# Workshop Handout: A Minibinder for a Ryanodine Receptor Ryr Domain-Containing Protein

The target is a Ryanodine receptor Ryr domain-containing protein from Alphaproteobacteria; the sequence shown may be one domain of it.

Target sequence: MVQDSEAEILVIARVMHEAVRAFQAAHNQEAIPHWKKAPNWMKKASVEGARFRIENPDASESAQHDQWMQEKKDNGWVYGPIKDQKAKTHPLLIPYKELPLIERQKDALVAGIITALTKAL

Starting binder, the first incumbent: SEEEEFEAAFRALEREFRRAMFELLGDPRKAEKMRRSPRFREGMREVRAALREELPKLRRLRRR

The predicted pose of the binder on its target:
């Protein structure tokens, strides 16, 4: 059952998801699908990202990336120059400071949007 | 009003996009050009639509 706080996280996650898609499209990256067409695992990822920021408003700039990396490593993922679901490799499994600027700015955008939505409400 | 709250929320989202683009591109003219691009404007229309659909739900959850 979704509690009030879970419903709020879901609402914010959808808006955040569409914002990430717009960012990716604007920078000629491969954009994630529309929320309505996104697979459940992708919707869950958006929800968990929003939850993390809502529950950890004082978290460091790198905290979301660090947490994502740990979850990937816990599930057997390692660094590889090409993302490969079968091999469980991902090119962003590197320290936050080494992330390309575009990835750091995407993380910063997500954090800013979640903060703006919680303040507007 | 509900419309004023929506517009404030959407303008806040626009500010975050503008900041991210400026920081990424490092050139205000390039950032403005991207902000005006059809691809970004289409994306922002979809963000606006999502916010318009979802914000009333969040408001109702927080009432009383």
């Amino acid at each position: 059952m979704v509690q009030d706080s879970e419903a709020e996280i879901l609402v914010i996650a959808r808006v955040m998801h569409e914002a990430v898609r717009a960012f990716q499209a604007a920078h000629n990256q491969e954009a994630i699908p529309h929320w309505k067409k996104a697979p459940n695992w992708m919707k869950k990822a958006s929800v968990e990202g929003a939850r993390f920021r809502i529950e950890n408003p004082d978290a460091s700039e790198s905290a979301q990336h660090d947490q994502w990396m740990q979850e990937k490593k816990d599930n057997g993922w390692v660094y590889g120059p090409i993302k490969d679901q079968k091999a469980k490799t991902h090119p962003l499994l590197i320290p936050y400071k080494e992330l390309p600027l575009i990835e750091r700015q995407k993380d910063a955008l997500v954090a800013g949007i979640i903060t703006a939505l919680t303040k507007a409400l | 009003s509900e419309e004023e709250e929506f517009e404030a929320a959407f303008r806040a989202l626009e500010r975050e996009f503008r900041r991210a683009m400026f920081e990424l591109l490092g050139d205000p003219r390039k950032a403005e050009k991207m902000r005006r691009s059809p691809r970004f404007r289409e994306g922002m229309r979809e963000v606006r639509a999502a916010l318009r659909e979802e914000l009333p739900k969040l408001r109702r959850l927080r009432r009383r």

Every structure and every binding result in this handout is computed by a model; none has been measured at the bench.

## 1. Candidate E32A

The mutation replaces binder Glu32, on helix 2, with alanine. In the modelled complex, Glu32 has no steady contact with the target.

Can you tell me whether E32A improves or worsens binding to the target?

Prediction: Neither; it looks neutral.

Ala32 finds no steady partner either. Removing a charge that meets nothing on the target probably costs little. The incumbent stays as it is.

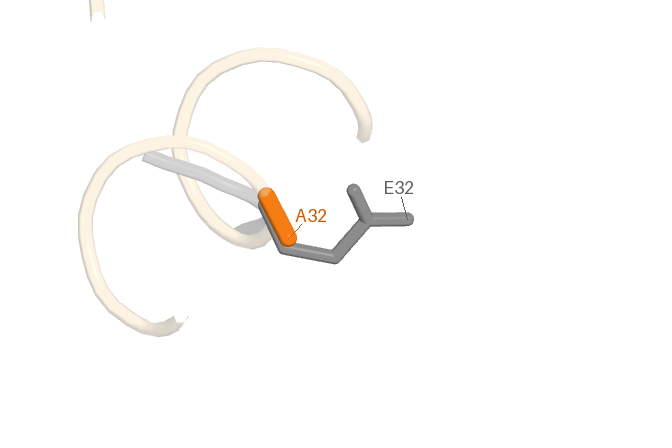
Close-up of E32A, with the old side chain in gray and the new one in orange; no target residue (blue) is near enough to be drawn. Dashes in these pictures mark polar contacts in a single prediction; the discussion ignores those that don't recur across predictions.

## 2. Candidate E53G

Binder Glu53, on helix 3, becomes glycine. The glutamate forms a salt bridge with target Arg14.

In which direction does E53G push binding?

Prediction: Downward.

The model finds no pose for this candidate that can be trusted, so new contacts can't be read. Glycine has no side chain to answer the positive charge of Arg14, which is a likely part of the loss. Glu53 stays.

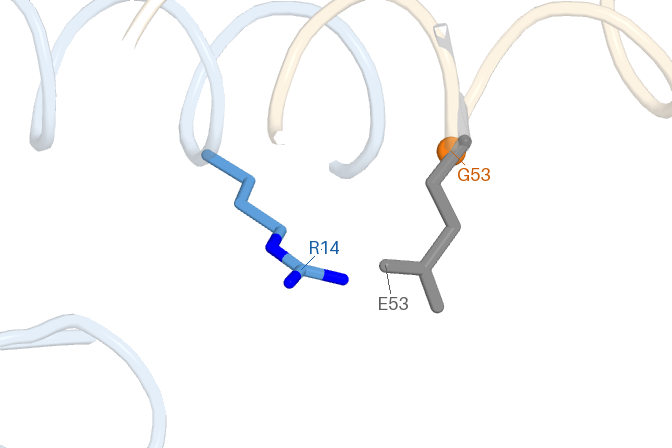
Close-up of E53G, laid onto the earlier design's pose, with target Arg14.

## 3. Candidate L55F

Binder Leu55, on helix 3, becomes phenylalanine. The leucine rests against Leu121, at the target's C-terminal end.

I'd be much obliged if you could tell me whether L55F improves the affinity of this binder for the target.

Prediction: Yes, affinity improves.

Phe55 still packs against Leu121. Nearby, binder Glu54 gives up its contact with target Val15, and binder Leu58 its contact with Glu8. The larger aromatic ring may cover Leu121 more fully, enough to outweigh those losses. L55F joins the incumbent.

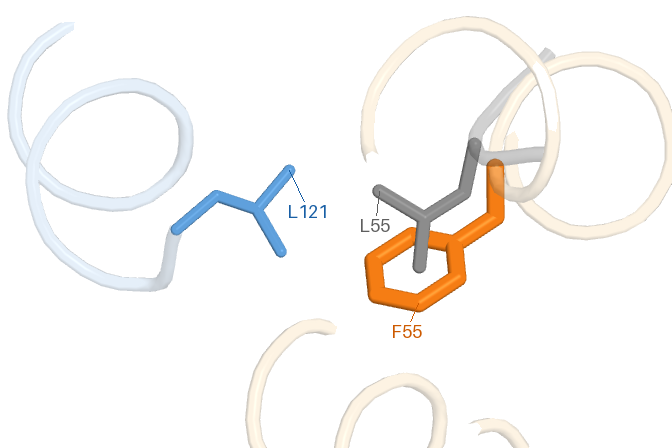
Close-up of L55F with target Leu121.

## 4. Candidate R39F

Binder Arg39, on helix 3, becomes phenylalanine. The arginine packs on target Ala25 and hydrogen-bonds to target Asn28.

Does the R39F variant bind the target less well than the incumbent?

Prediction: Yes, less well.

Phe39 keeps Ala25 but loses the bond to Asn28, since its ring has no polar group to offer. On helix 1, binder Met21 gains target Phe23, while Phe17 loses Ile113 and Leu24 loses His27 and Ile102. The missing hydrogen bond is a plausible cause, though these shifts may contribute. Arg39 stays.

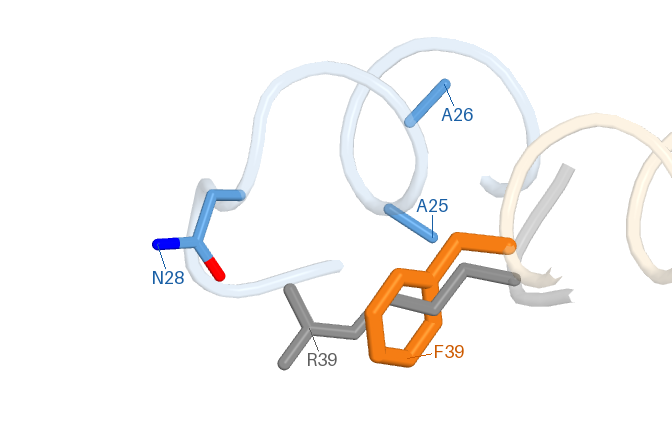
Close-up of R39F with target Ala25, Ala26 and Asn28.

## 5. Candidate M44A

Binder Met44, on helix 3, becomes alanine. The methionine only grazes target Ala22.

Can you tell me whether M44A improves or worsens binding to the target?

Prediction: Worsens it.

Ala44 has no steady contact with the target. Some greasy bulk is gone, but so slight a contact doesn't fully explain the result. Met44 stays.

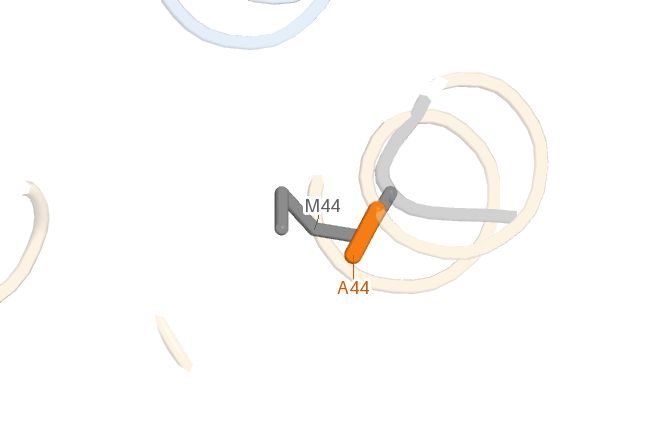
Close-up of M44A; no target residue is near enough to be drawn.

## 6. Candidate R62L

Binder Arg62, near the end of helix 3, becomes leucine. The arginine packs on target Glu8, Thr118 and Leu121, forms a salt bridge with Glu8, and hydrogen-bonds to the backbone of Thr118.

In which direction does R62L push binding?

Prediction: Downward.

Leu62 keeps all three packing contacts but neither polar one. Leucine fills space without carrying a charge, so the lost pairing with Glu8 probably matters. Arg62 stays.

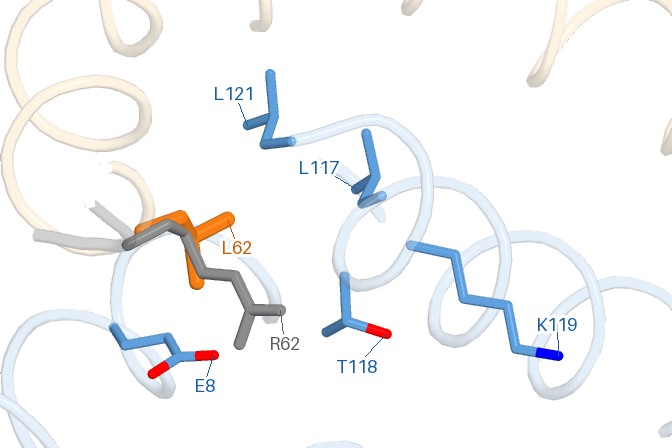
Close-up of R62L with target Glu8, Leu117, Thr118, Lys119 and Leu121.

## 7. Candidate E23D

Binder Glu23, on helix 1, becomes aspartate. The glutamate lies at the fringe of target Leu101 and Gln105, touching both lightly.

I'd be much obliged if you could tell me whether E23D improves the affinity of this binder for the target.

Prediction: No, affinity is steady.

Asp23 makes the same light contacts. The charge is unchanged and the side chain only a little shorter, which fits the flat result. The incumbent keeps Glu23.

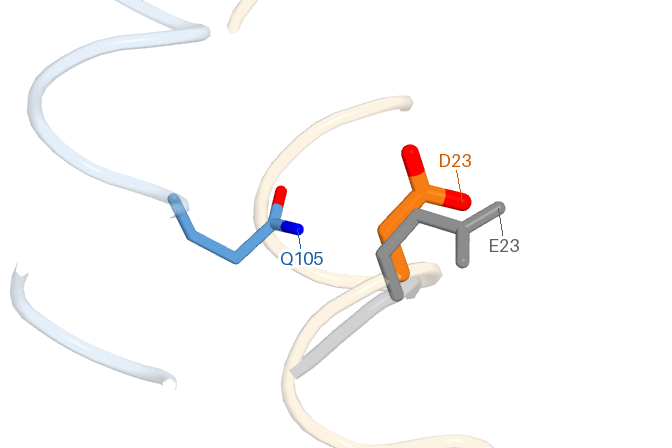
Close-up of E23D with target Gln105.

## 8. Candidate R19I

Binder Arg19, on helix 1, becomes isoleucine. In the incumbent's model, the arginine makes only a faint contact with target Gly112.

Does the R19I variant bind the target less well than the incumbent?

Prediction: No, just as well.

Ile19 has no steady target contact. Elsewhere, binder Glu46 is no longer close to the like-charged target Glu18. With so little contact at position 19 to begin with, there was probably little to lose. Arg19 is retained.

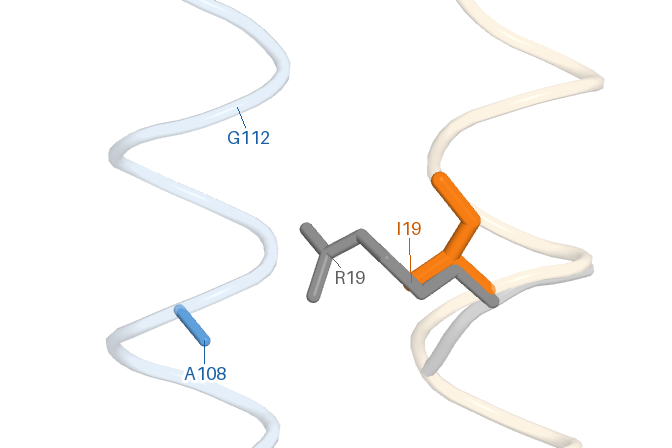
Close-up of R19I with target Ala108 and Gly112.

## 9. Candidate E54I

Binder Glu54, on helix 3, becomes isoleucine. The glutamate packs on target Val11 and Arg14 and forms a salt bridge with Arg14.

Can you tell me whether E54I improves or worsens binding to the target?

Prediction: Worsens it, and by a wide margin.

The model can't place this candidate reliably, so its contacts stay unknown. Isoleucine could still offer grease to Val11, but it has no negative charge for Arg14, and that is the likely problem. Glu54 stays.

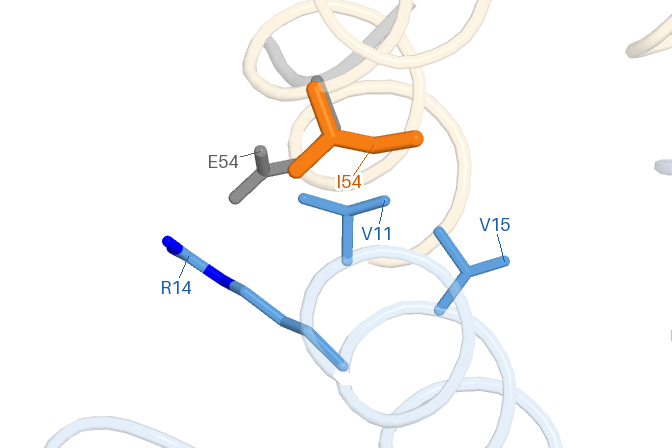
Close-up of E54I with target Val11, Arg14 and Val15.

## 10. Candidate R62N

Binder position 62 returns, this time with asparagine. The incumbent's Arg62 still holds Glu8 by a salt bridge, bonds to the backbone of Thr118, and packs on Glu8, Thr118 and Leu121 of the target.

In which direction does R62N push binding?

Prediction: Downward, and steeply.

No dependable pose emerges. Asparagine is polar but uncharged and much shorter than arginine, so it probably can't replace either the charge or the reach. Arg62 stays.

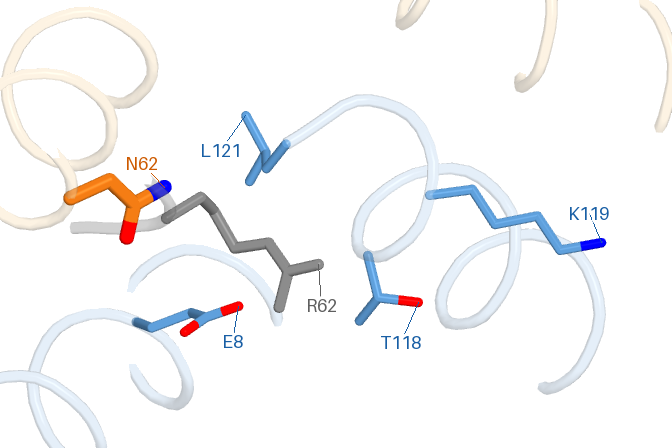
Close-up of R62N with target Glu8, Thr118, Lys119 and Leu121.

## 11. Candidate L58M

Binder Leu58, on helix 3, becomes methionine. The leucine sits among target Val11, Ile12, Leu117 and Leu121.

I'd be much obliged if you could tell me whether L58M improves the affinity of this binder for the target.

Prediction: No, affinity drops.

Met58 holds on to Val11 and Leu121 but misses Ile12 and Leu117, and binder Arg62 no longer packs on Thr118. Both side chains are hydrophobic, so the difference may lie in shape: the flexible methionine seems to fill this spot less well. Leu58 stays.

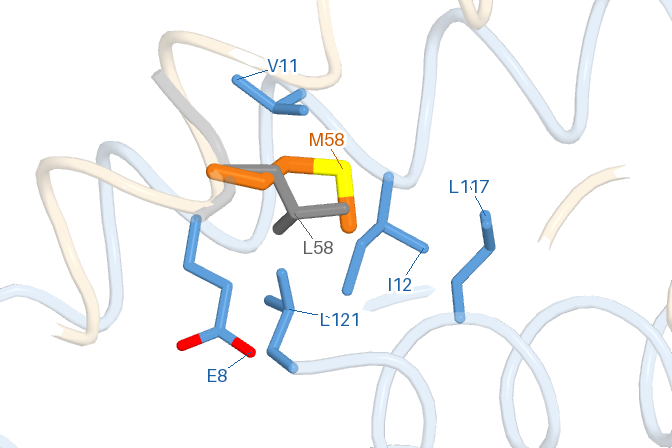
Close-up of L58M with target Glu8, Val11, Ile12, Leu117 and Leu121.

## 12. Candidate A9V

Binder Ala9, on helix 1, becomes valine. The alanine just reaches target Ala120.

Does the A9V variant bind the target less well than the incumbent?

Prediction: No, it binds better.

Val9 packs properly against Ala120, although binder Leu58 loses Ile12. The extra hydrophobic bulk probably turns a glancing touch into a useful one. A9V joins L55F in the incumbent.

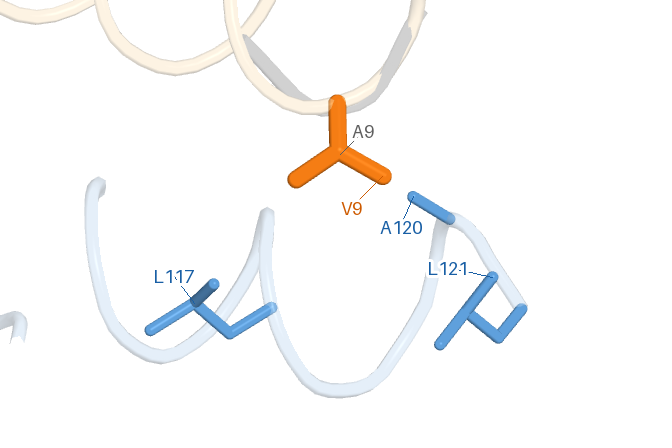
Close-up of A9V with target Leu117, Ala120 and Leu121.

## 13. Candidate E54Y

Binder Glu54 is tested again, now as tyrosine. In the incumbent it still packs on target Val11 and Arg14 and pairs with Arg14 through a salt bridge.

Can you tell me whether E54Y improves or worsens binding to the target?

Prediction: Worsens it, by a large amount.

Again the model offers no trustworthy pose. Tyrosine is large and has a polar hydroxyl, but it lacks glutamate's negative charge. As with isoleucine, that is the simplest explanation. Glu54 stays.

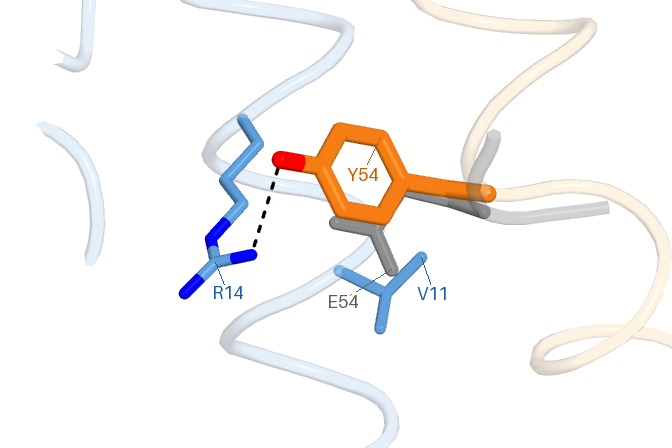
Close-up of E54Y with target Val11 and Arg14.

## 14. Candidate M34R

Binder Met34, on helix 2, becomes arginine. The methionine packs on target Ala26 and His27.

In which direction does M34R push binding?

Prediction: Upward, and strongly.

Arg34 keeps both packing contacts and adds a hydrogen bond to His27. A long side chain that can both pack and bond probably suits this polar neighbor better than methionine does. M34R joins A9V and L55F in the incumbent.

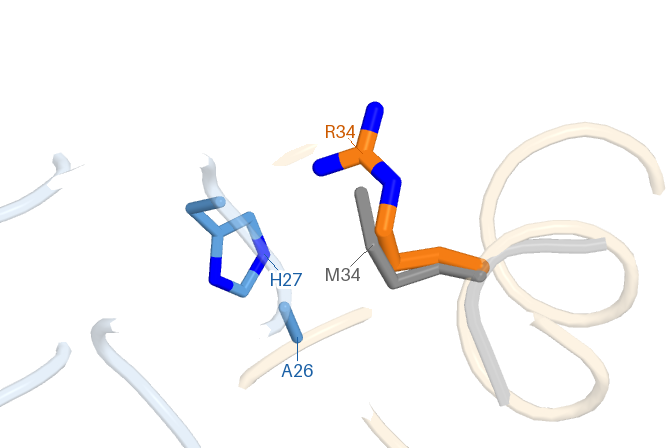
Close-up of M34R with target Ala26 and His27.

## 15. Candidate F40I

Binder Phe40, on helix 3, becomes isoleucine. The phenylalanine packs on target Ala26.

I'd be much obliged if you could tell me whether F40I improves the affinity of this binder for the target.

Prediction: No, affinity drops.

Ile40 scarcely reaches Ala26. Binder Met21 gains Phe23 and Ala26, but Phe17 loses Ala19 and Ile113, and Glu23 loses Gln105. The smaller side chain probably leaves Ala26 poorly covered. Phe40 stays.

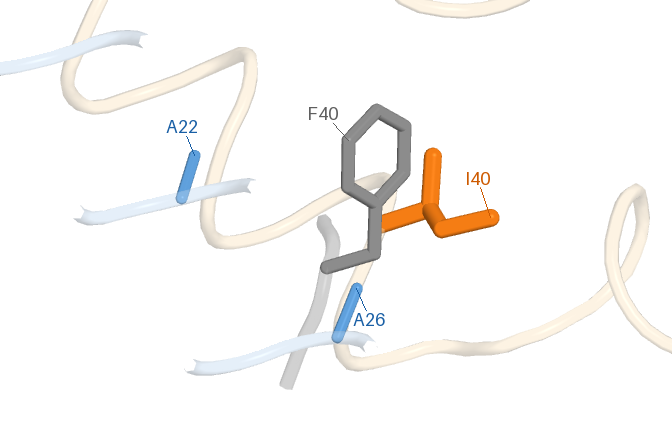
Close-up of F40I with target Ala22 and Ala26.

## 16. Candidate A12E

Binder Ala12, on helix 1, becomes glutamate. The alanine makes slight contact with target Ala116.

Does the A12E variant bind the target less well than the incumbent?

Prediction: No, just as well.

Glu12 makes the same slight contact. The added length and charge find no new partner, which may be why nothing changes. Ala12 is retained.

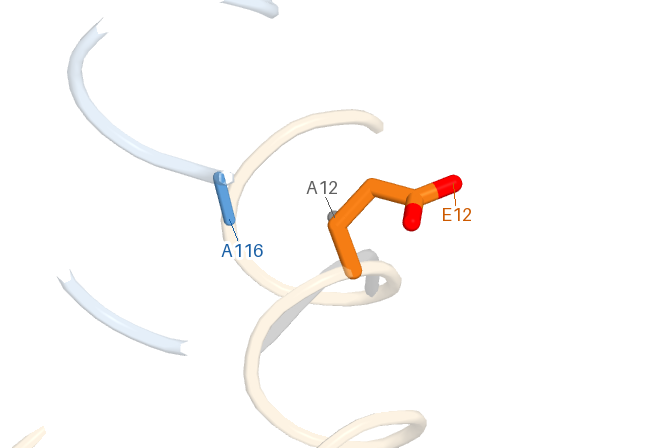
Close-up of A12E with target Ala116.

## 17. Candidate R62E

Binder Arg62 now becomes glutamate. The arginine's salt bridge to target Glu8, bond to the Thr118 backbone, and packing on Glu8, Thr118 and Leu121 are all still in place.

Can you tell me whether R62E improves or worsens binding to the target?

Prediction: Worsens it, severely.

The model gives no pose worth reading. The swap reverses the charge, so a negative side chain would face negative Glu8, and repulsion is the likely reason. Arg62 stays.

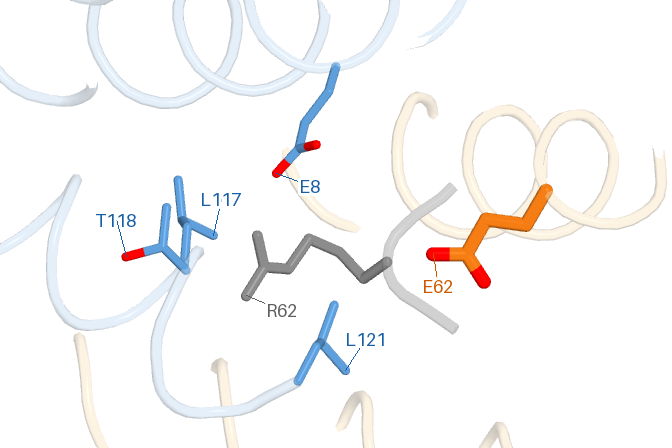
Close-up of R62E, laid onto the earlier design's pose, with target Glu8, Leu117, Thr118 and Leu121.

## 18. Candidate L24V

Binder Leu24, on helix 1, becomes valine. The leucine packs on target His27, Leu101, Ile102 and Gln105.

In which direction does L24V push binding?

Prediction: Nowhere; it stays put.

Val24 keeps Ile102 and Gln105 but not His27 or Leu101. Binder Arg34 also leaves His27 and bonds instead to the backbone of Ala26. That replacement bond may offset the losses, though the contacts don't settle it. Leu24 is retained.

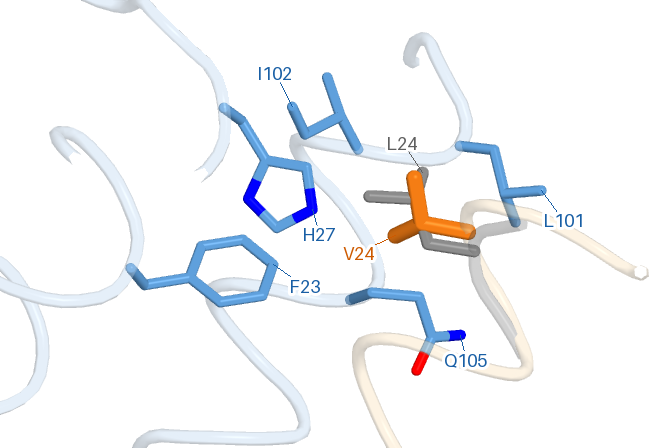
Close-up of L24V with target Phe23, His27, Leu101, Ile102 and Gln105.

## 19. Candidate K33A

Binder Lys33, on helix 2, becomes alanine. The lysine has no steady target contact.

I'd be much obliged if you could tell me whether K33A improves the affinity of this binder for the target.

Prediction: No, affinity is steady.

Ala33 meets nothing on the target either, so the flat result is unsurprising. The incumbent is unchanged.

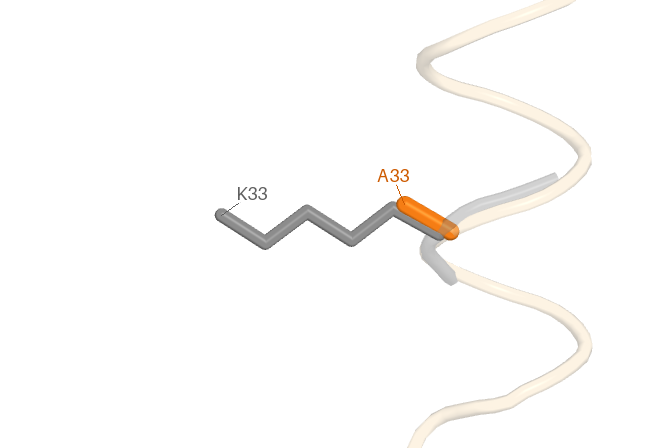
Close-up of K33A; no target residue is near enough to be drawn.

## The overall best

The best design carries L55F, A9V and M34R, and is predicted to bind far better than the starting binder.

Final binder: SEEEEFEAVFRALEREFRRAMFELLGDPRKAEKRRRSPRFREGMREVRAALREEFPKLRRLRRR

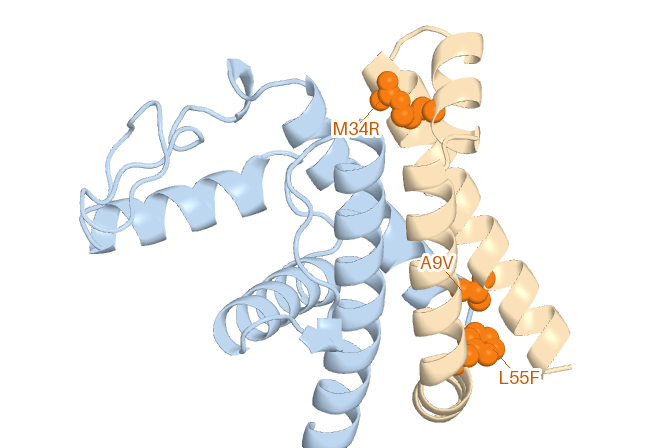
The whole final complex, with the target in pale blue, the binder in pale orange, and the side chains that differ from the start as orange spheres.

## What this target wants from a binder

The predictions favor charge matching along helix 3. Position 62 calls for arginine, facing target Glu8: leucine, asparagine and glutamate all lose ground, the last two heavily. Position 54 calls for glutamate opposite target Arg14, since neither isoleucine nor tyrosine substitutes. Glu53 appears to help with the same arginine, though only glycine was tried there.

Hydrophobic positions want a good fit as well as grease. Phenylalanine suits position 55 against Leu121, valine suits position 9 against Ala120, leucine beats methionine at 58, and phenylalanine beats isoleucine at 40. Methionine is preferred to alanine at 44, for reasons the contacts leave open.

Around target Ala25 to Asn28, long side chains that pack and hydrogen-bond do well: arginine at 34 and 39. The exact bond made by Arg34 may matter less than having one, because it shifts in L24V without a predicted cost.

Positions 12, 19, 23, 24, 32 and 33 tolerate the single changes tried, so they offer room for other needs. What to avoid is removing or reversing a charge that has a partner on the target, or trimming a side chain that covers a hydrophobic patch.